# Exploring a minibinder against protein-arginine kinase

The target was a protein-arginine kinase from Candidatus Aerophobetes, possibly a single domain of it. Its binding site consisted mostly of loops, offering hydrophobic side chains and exposed backbone, with an acidic helix alongside.

Target sequence: MNLKEMANSTNQWLNGDGPEADIVFSSRVRLARNLRDFVFPPWAKSSVLKDVSEIVLDAVKRSNYFKDAYLINMSELSLKERRFLLERHLISVEFTEKGDYRFLVVQRGEIISLMINEEDHLRLQSILSGLQIMEAWRLCDRVDDELGEDLKYAFLPQLGYLTSCPTNTGTGMRASCMVHLPGLVATRKVGELVKNISQLGLVARGLYGEGTESQGDFFQISNQVTLGLREEEIVNNVERVTRQVVEQEKKAREVLLKRNETQLRDQVGRAYGILTNAHMISSREAIELLSKLRLGVSLHLLPNFNIGVLNELLFLIGPAQLQVMSKRDLNPLSRDELRAKIIREKLSL

The starting design was a helical minibinder of 84 residues: SYPKYARKVKGKGDGPEDIKDIIKAVIQWVLYLLKKLDGDDSDDKRKKIIKKLKEALKKFLKNPSPEKFEKLIEFIKKFLKEFI

The two are predicted to dock like this:
Amino acid sequence: MNLKEMANSTNQWLNGDGPEADIVFSSRVRLARNLRDFVFPPWAKSSVLKDVSEIVLDAVKRSNYFKDAYLINMSELSLKERRFLLERHLISVEFTEKGDYRFLVVQRGEIISLMINEEDHLRLQSILSGLQIMEAWRLCDRVDDELGEDLKYAFLPQLGYLTSCPTNTGTGMRASCMVHLPGLVATRKVGELVKNISQLGLVARGLYGEGTESQGDFFQISNQVTLGLREEEIVNNVERVTRQVVEQEKKAREVLLKRNETQLRDQVGRAYGILTNAHMISSREAIELLSKLRLGVSLHLLPNFNIGVLNELLFLIGPAQLQVMSKRDLNPLSRDELRAKIIREKLSL
Amino acid sequence: SYPKYARKVKGKGDGPEDIKDIIKAVIQWVLYLLKKLDGDDSDDKRKKIIKKLKEALKKFLKNPSPEKFEKLIEFIKKFLKEFI
């Protein structure tokens, strides 16, 4: 499978055309399912995983949602190529590890994808631009309905869908929004926000950083509960809380603009200058500077700039992206040089 | 979705072979959950819940009946609430 061909196709959820896209980067729903008559992947022999993969791929072949999809056999990929898929939000960390009869099916817009023989037999997901988590769920649910016509899920009305990790049992659902919160970070309100979200039964975590920290002020808000609530209730809760976060971030951005406009304009201008002129840049620095440009676009501090270009760059600068796209193994220095070149080229348009 | 799949199961999957297959899947799932948790997390409340789940499973396997299966499900629900 040629990952460069897949990467050159349009990623439809990065374009920034969804609601509240200057704050809500994406909305994602993932459904975990297992086949009733087969041992679940952590405990299954290779022969069982083979049989599951054949059954699921046969169902995928009949699917209208996966027509012309990329079919990727994970065993044919290098670690670099598996990390490429991870950086694009198409697989989990678990799926970067070697395992028998693991497949990824990716719809050509990267909106819908399916992992086969991950921790559960099926991990189906949808990702959409902006704050539209209900729409992401409805799409994921329709695909799941289609696959479930021929597949016999491990399901019991008293428990819901059975999953390998008990925390997923019930709906098997994870609903999440990726958000950009530079205003709340700059006004030192993120700690309070994370605490308040936890008290509402959701989880907020920083992205791109180590542990609970964030690089570029990106966070993910997701549900914890899969048992005792229906899918629509879970999705409504995530949407409601995320909308409250959006309103808080908007207010924080207004405060920054009113109190610190010159400083903010200087930070955005310096970020633009560095990104358009640097000949070496690390992932860490690139993420931080692209974050400042994203904020600048949202606040109209940069003229006629497309937020979708900035979203695309946040992915293209990844170490595995650079190496797969260039078809080279790159040492850190060469990655920094290529990263800088790609950023200069994308921002000159 | 849960509601749609629950209706599908009631409409199609209530034959004797389907009930037997569902029970096998649940038993296998409980056995593997218990193996995963053996010697893990040692607080007294979790240990008690795991012990009761093991006992319910043992009773069901020794003398299967619909009543014992429902009790097993009850303890699975208690376990999931405590684990989550």

All structures and binding outcomes here were computed predictions, and none was measured experimentally. Each variant was built on and compared with the parent sequence, meaning the best design up to that point.

## I22N+W29F+Y32N

These substitutions fell in the binder's second helix. Ile22 rested against the target's Arg36, and Tyr32 against its Val39 and Trp43. Trp29 contacted target residues Phe40, Leu162 and Thr169 and hydrogen-bonded to the Thr163 backbone.

Predicted binding was greatly reduced, and the binder could not be placed reliably. Phenylalanine cannot make tryptophan's hydrogen bond and asparagine offers little hydrophobic surface, so any of the substitutions could have contributed.

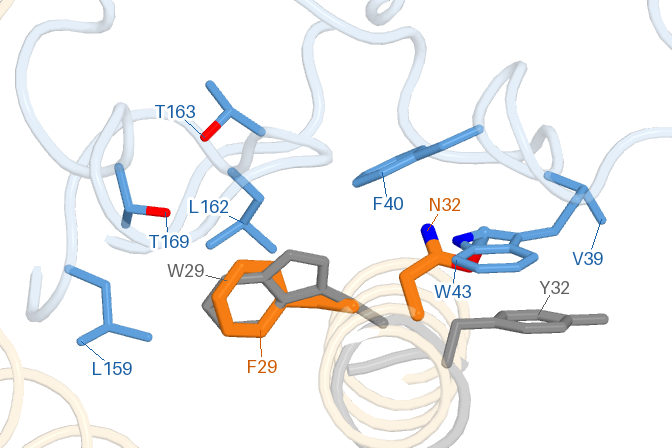
W29F and Y32N near target Val39, Phe40, Trp43 and Thr163, with old side chains in gray, new ones in orange and target residues in blue. Throughout, dashed lines are the polar contacts of just the one model drawn; a bond that most other predictions lack is treated as absent in the text.

## W29G+Y32R+F83R

This variant replaced the same aromatic pair, along with Phe83 in the binder's fourth helix, which grazed the target's Thr167.

The modelled interaction got much weaker, leaving no dependable binding geometry. Glycine probably left a gap where the tryptophan ring had been, though its effect could not be separated from that of the arginines.

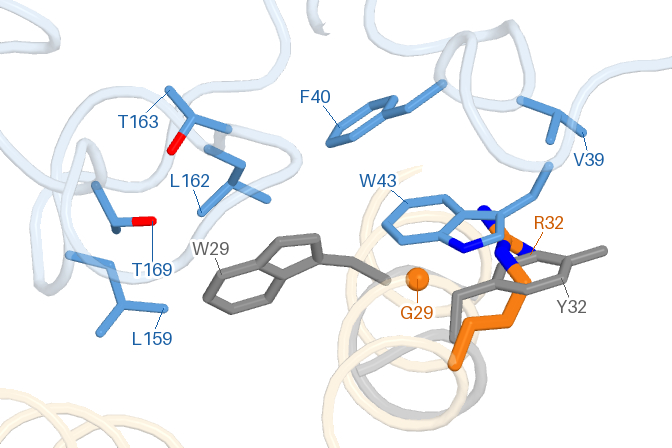
W29G and Y32R laid onto the parent's pose, near target Val39, Phe40, Trp43 and Leu162.

## K8R+K77D+L80Q

Lys8, in the binder's first helix, brushed the target's Gly148 and Glu149. In the fourth helix, Lys77 lay against target Gln158 and Leu159, and Leu80 against target Pro166, Thr169 and Leu227.

The combination was predicted to weaken binding severely, and the binder's position became uncertain. Shortening residue 77 and making residue 80 polar may have removed useful nonpolar contact.

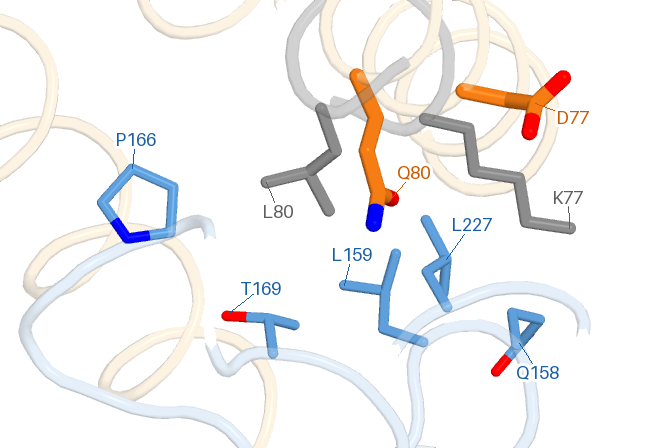
L80Q and K77D laid onto the parent's pose, beside target Gln158, Leu159, Pro166 and Leu227.

## I73L

Ile73, in the binder's fourth helix, sat against the target's Leu156, Gln158 and Leu159. Leucine has the same size but branches farther from the backbone.

Predicted binding fell sharply, and no trustworthy complex emerged. This suggested that side-chain shape mattered here, either against the target loop or within the binder's own fold.

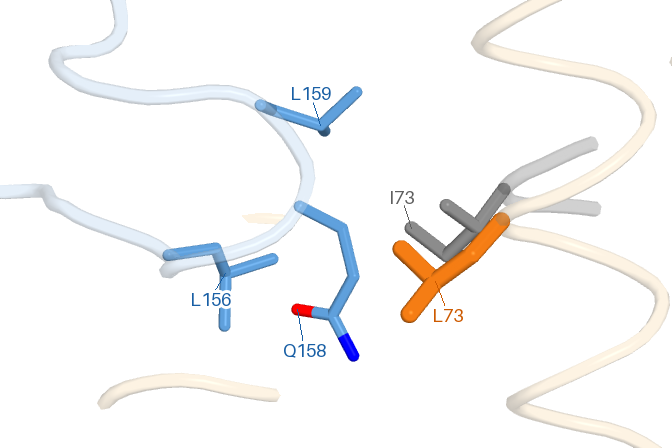
I73L beside target Leu156, Gln158 and Leu159.

## W29F

Here the binder's Trp29, lodged among target Phe40, Leu162 and Thr169, became phenylalanine with no other change.

The modelled interaction became far weaker, with no reliable placement of the binder. An aromatic ring alone was apparently insufficient. The site probably favored tryptophan's larger surface and the ring NH that bonded to the target's Thr163 backbone.

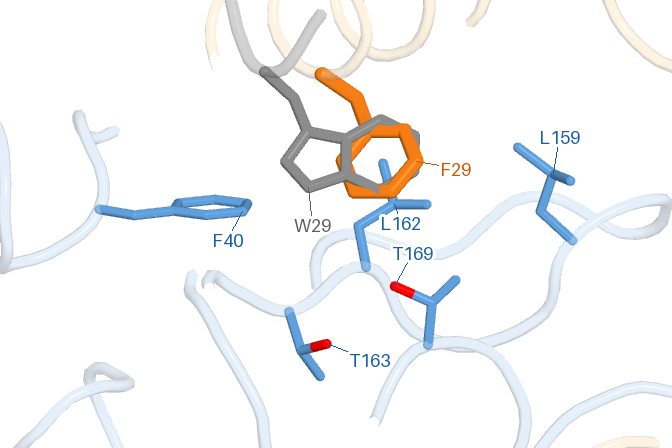
W29F among target Phe40, Leu162, Thr163 and Thr169.

## V9Q+Y32N+K68N

The binder's Val9, in the first helix, lightly touched target Phe155, while Tyr32 lay against target Val39 and Trp43. Lys68, in the fourth helix, had no consistent contact with the target.

Predicted binding improved, and this variant became the parent sequence. Asn32 still contacted target Trp43, whereas Gln9 and Asn68 had no lasting partners across the interface. Elsewhere, binder Tyr5 gained contact with target Gly148 and a hydrogen bond to the Leu151 backbone, and binder Asp21 formed a salt bridge with target Arg36. Binder Pro3 and Phe69 lost contact with target Arg230 and Leu156, respectively. A small shift in seating may explain the gain, but no single substitution could be credited.

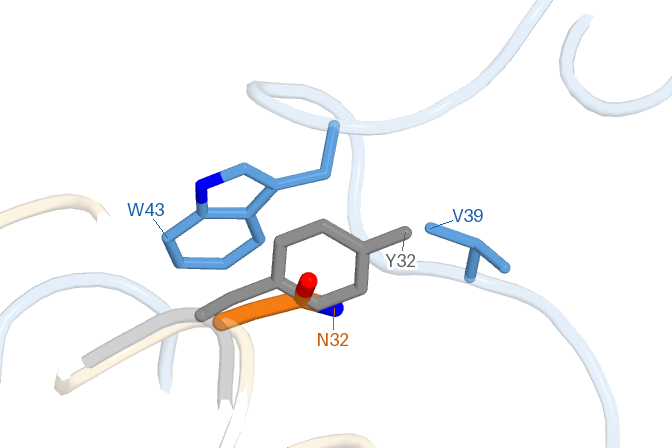
Y32N beside target Val39 and Trp43.

## K77R

In the new parent sequence, Lys77 leaned against the target's Gln158. Arginine retained its positive charge and long stem.

Predicted binding was essentially unchanged, so lysine stayed. Arg77 hydrogen-bonded to the backbone of target Gln158, apparently an even trade for the earlier contact.

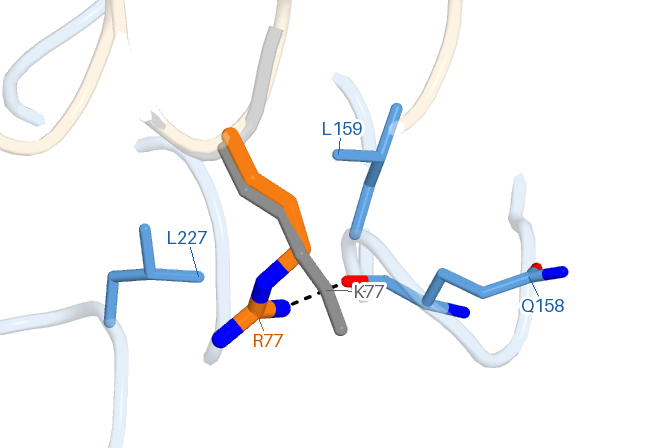
K77R near target Gln158, Leu159 and Leu227.

## K4E

Lys4, in the binder's first helix, formed salt bridges with the target's Asp141 and Asp145. Glutamate reversed its charge.

The modelled interaction got weaker. Glu4 made no persistent target contact, and binder Tyr5 lost its hydrogen bond to target Leu151. Replacing attraction to the aspartates with repulsion was the likely cause.

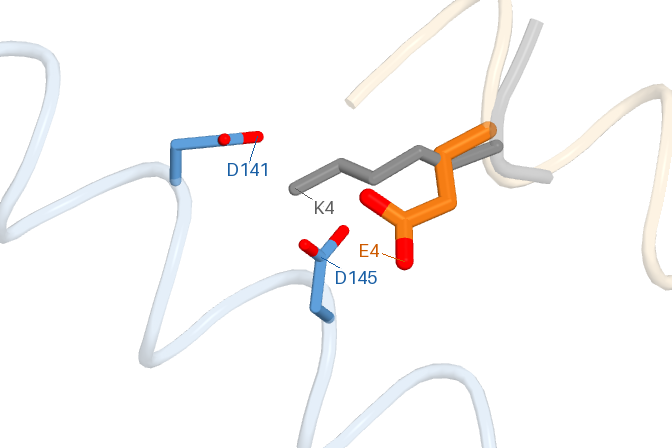
K4E near target Asp141 and Asp145.

## I22F

The binder's Ile22 only skimmed target Arg36, Phe155 and Leu156 in this parent sequence. Phenylalanine added bulk there.

This substitution was predicted to weaken binding greatly. Phe22 made fuller contact with those residues, but binder Asp18 and Asp21 lost their salt bridges to target Arg36. The ring probably disturbed the arginine, at a cost outweighing both the new packing and Asp21's separation from the like-charged target Asp37.

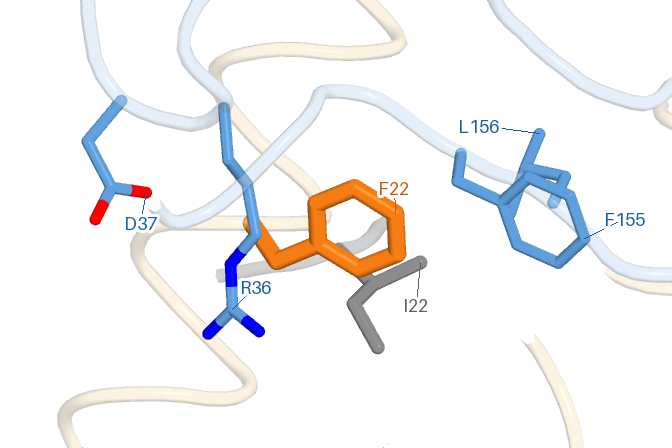
I22F among target Arg36, Asp37, Phe155 and Leu156.

## K4R

The binder's Lys4, partner of target Asp141 and Asp145, was exchanged for another positive residue, arginine.

Predicted binding was reduced. Arg4 formed the same salt bridges, so the contacts did not explain the difference.

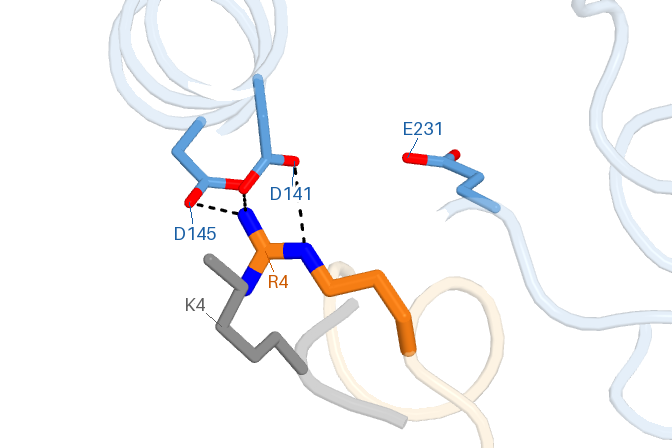
K4R near target Asp141, Asp145 and Glu231, with the parent binder laid onto the new pose.

## K4V+Y5F+V26S

Along with the salt-bridging Lys4, this variant replaced Tyr5, which contacted target Gly148, Tyr153, Phe155 and Tyr161 and hydrogen-bonded to the Leu151 and Tyr153 backbones. Val26, in the binder's second helix, had marginal contact with target Leu156 and Leu162.

The modelled interaction weakened drastically, and the arrangement of the complex was uncertain. Losing both the lysine's charge and the tyrosine's hydroxyl may have unmoored the first helix, though Ser26 could also have contributed.

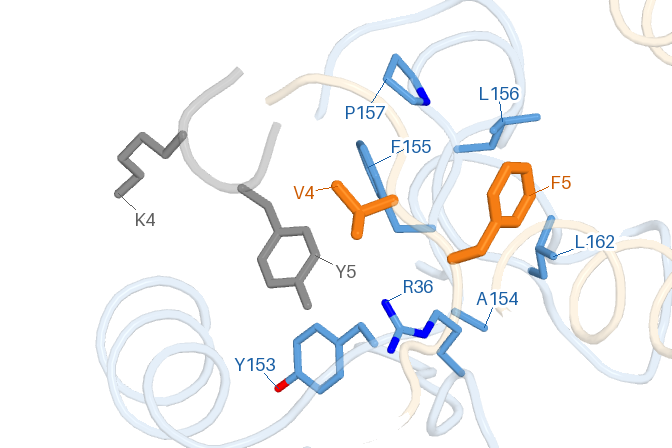
Y5F and K4V laid onto the parent's pose, with target residues including Tyr153, Phe155 and Leu156.

## I84Q

Ile84, at the binder's C-terminus, rested on the target's Thr167. Glutamine offered a polar amide in place of its hydrocarbon branch.

The substitution was predicted to strengthen binding and was carried into the parent sequence. Gln84 kept the Thr167 contact and hydrogen-bonded to the backbones of target Pro166, Thr169, Thr226 and Leu227, as well as the Thr226 side chain. Binder Phe79 gained contact with target Pro166, while binder Lys36 lost a salt bridge to target Glu119. An amide both donates and accepts hydrogen bonds, which probably suited these loops.

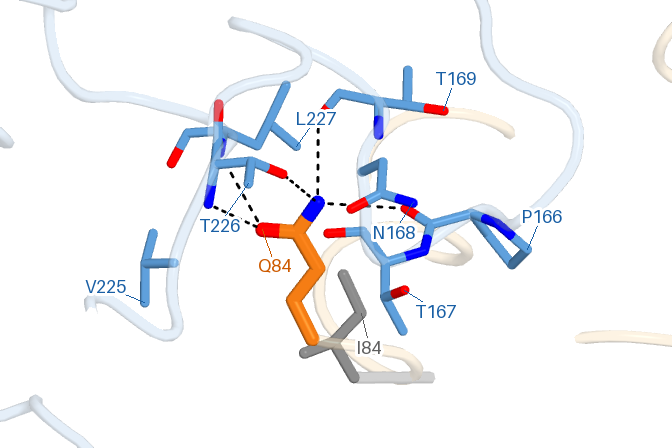
I84Q among target Pro166, Thr167, Thr169, Thr226 and Leu227.

## I22N+W29F+K36Y

Along the binder's second helix, Ile22 grazed target Arg36, Phe155 and Leu156, Trp29 held its place by target Phe40 and Thr163, and Lys36 lay against target Trp43.

Predicted binding dropped steeply. Asn22 hydrogen-bonded to target Arg36 and touched Leu156, while Tyr36 met target Cys165 and Pro166. Phe29 reached target Leu159 but lost Phe40 and the Thr163 hydrogen bond, and binder Asp21 lost its salt bridge to target Arg36. Given its earlier result alone, W29F was a plausible main cause.

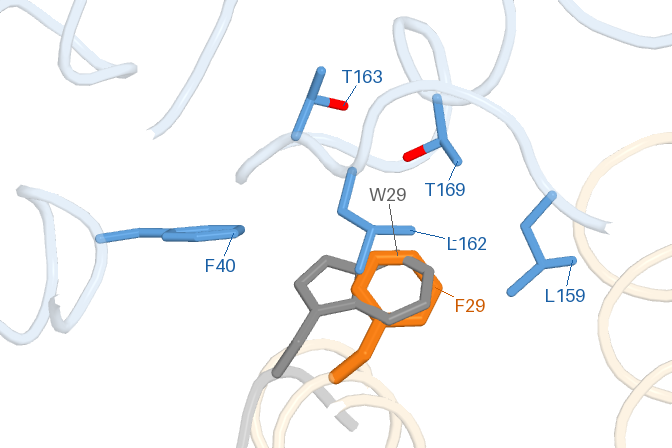
W29F near target Phe40, Leu159, Leu162 and Thr163.

## W29F on the updated parent sequence

The binder's Trp29, still touching target Phe40 and bonded to the Thr163 backbone, was again replaced alone, now with Asn32 and Gln84 present.

The modelled interaction got much weaker. Phe29 retained target Leu162 and Thr169 but lost Phe40 and the hydrogen bond. Binder Asp21 and Ala25 also stopped nestling against target Arg36, and binder Tyr5 lost its bond to target Leu151. Scattered new contacts apparently could not replace tryptophan's anchoring.

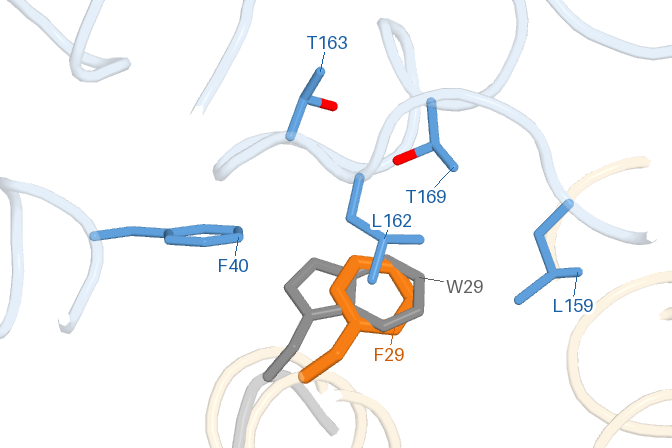
W29F beside target Phe40, Leu162, Thr163 and Thr169.

## S1D

Ser1, at the binder's N-terminus, hydrogen-bonded through its backbone to the target's Asp141. Aspartate added a negative charge there.

Predicted binding stayed about the same, and serine was retained. Asp1 had no stable target partner, but binder Tyr2 rearranged its contacts and Tyr5 added some, perhaps offsetting the loss.

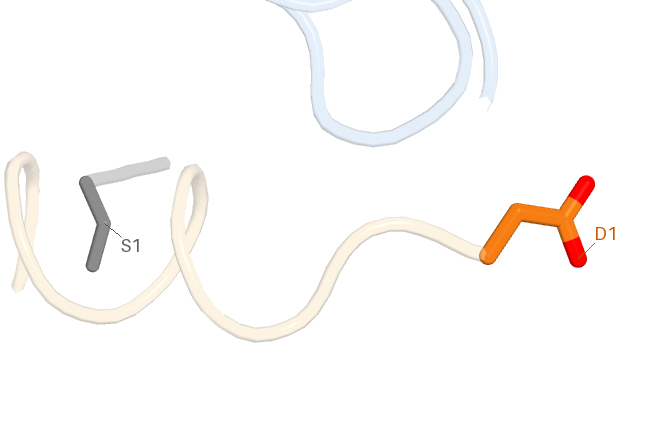
S1D with the parent binder laid onto the new pose and no target residue close enough to draw.

## The best design

The best design combined V9Q+Y32N+K68N with I84Q. Its predicted binding was much improved over the start, and its interface was modelled with confidence.

Final sequence: SYPKYARKQKGKGDGPEDIKDIIKAVIQWVLNLLKKLDGDDSDDKRKKIIKKLKEALKKFLKNPSPENFEKLIEFIKKFLKEFQ

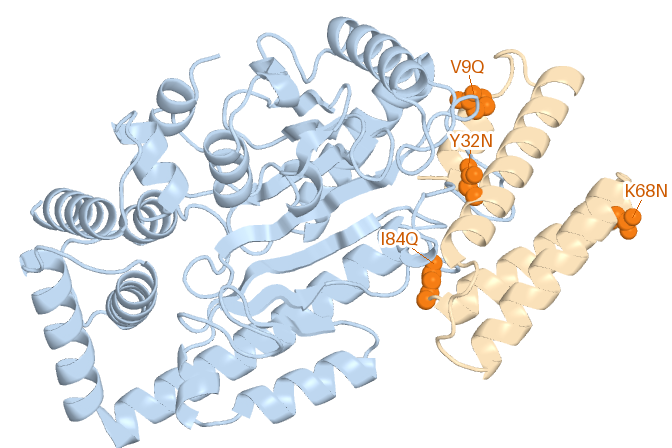
The whole final complex, with the target in pale blue, the binder in pale orange and side chains that differ from the start as orange spheres.

## What this target wants from a binder

The predictions favored side chains that combine close packing with hydrogen bonds to the target's backbone. Binder Trp29 and Gln84 were the clearest cases. Tyr5 followed the same pattern, though it was never changed alone.

They also favored lysine at binder position 4, facing target Asp141 and Asp145, and intact salt bridges from binder Asp18 and Asp21 to target Arg36. On the binder's fourth helix, Ile73 and Leu80 supplied hydrophobic contact around target Leu159 and Pro166. Position 77 accepted lysine or arginine, position 1 tolerated aspartate, and position 32 did not need an aromatic ring.

The predictions argued against shrinking binder Trp29, placing a bulky ring at position 22 or putting an acid at position 4. Even the conservative substitutions I73L and K4R reduced predicted binding, so matching hydrophobicity or charge alone was not enough at those positions.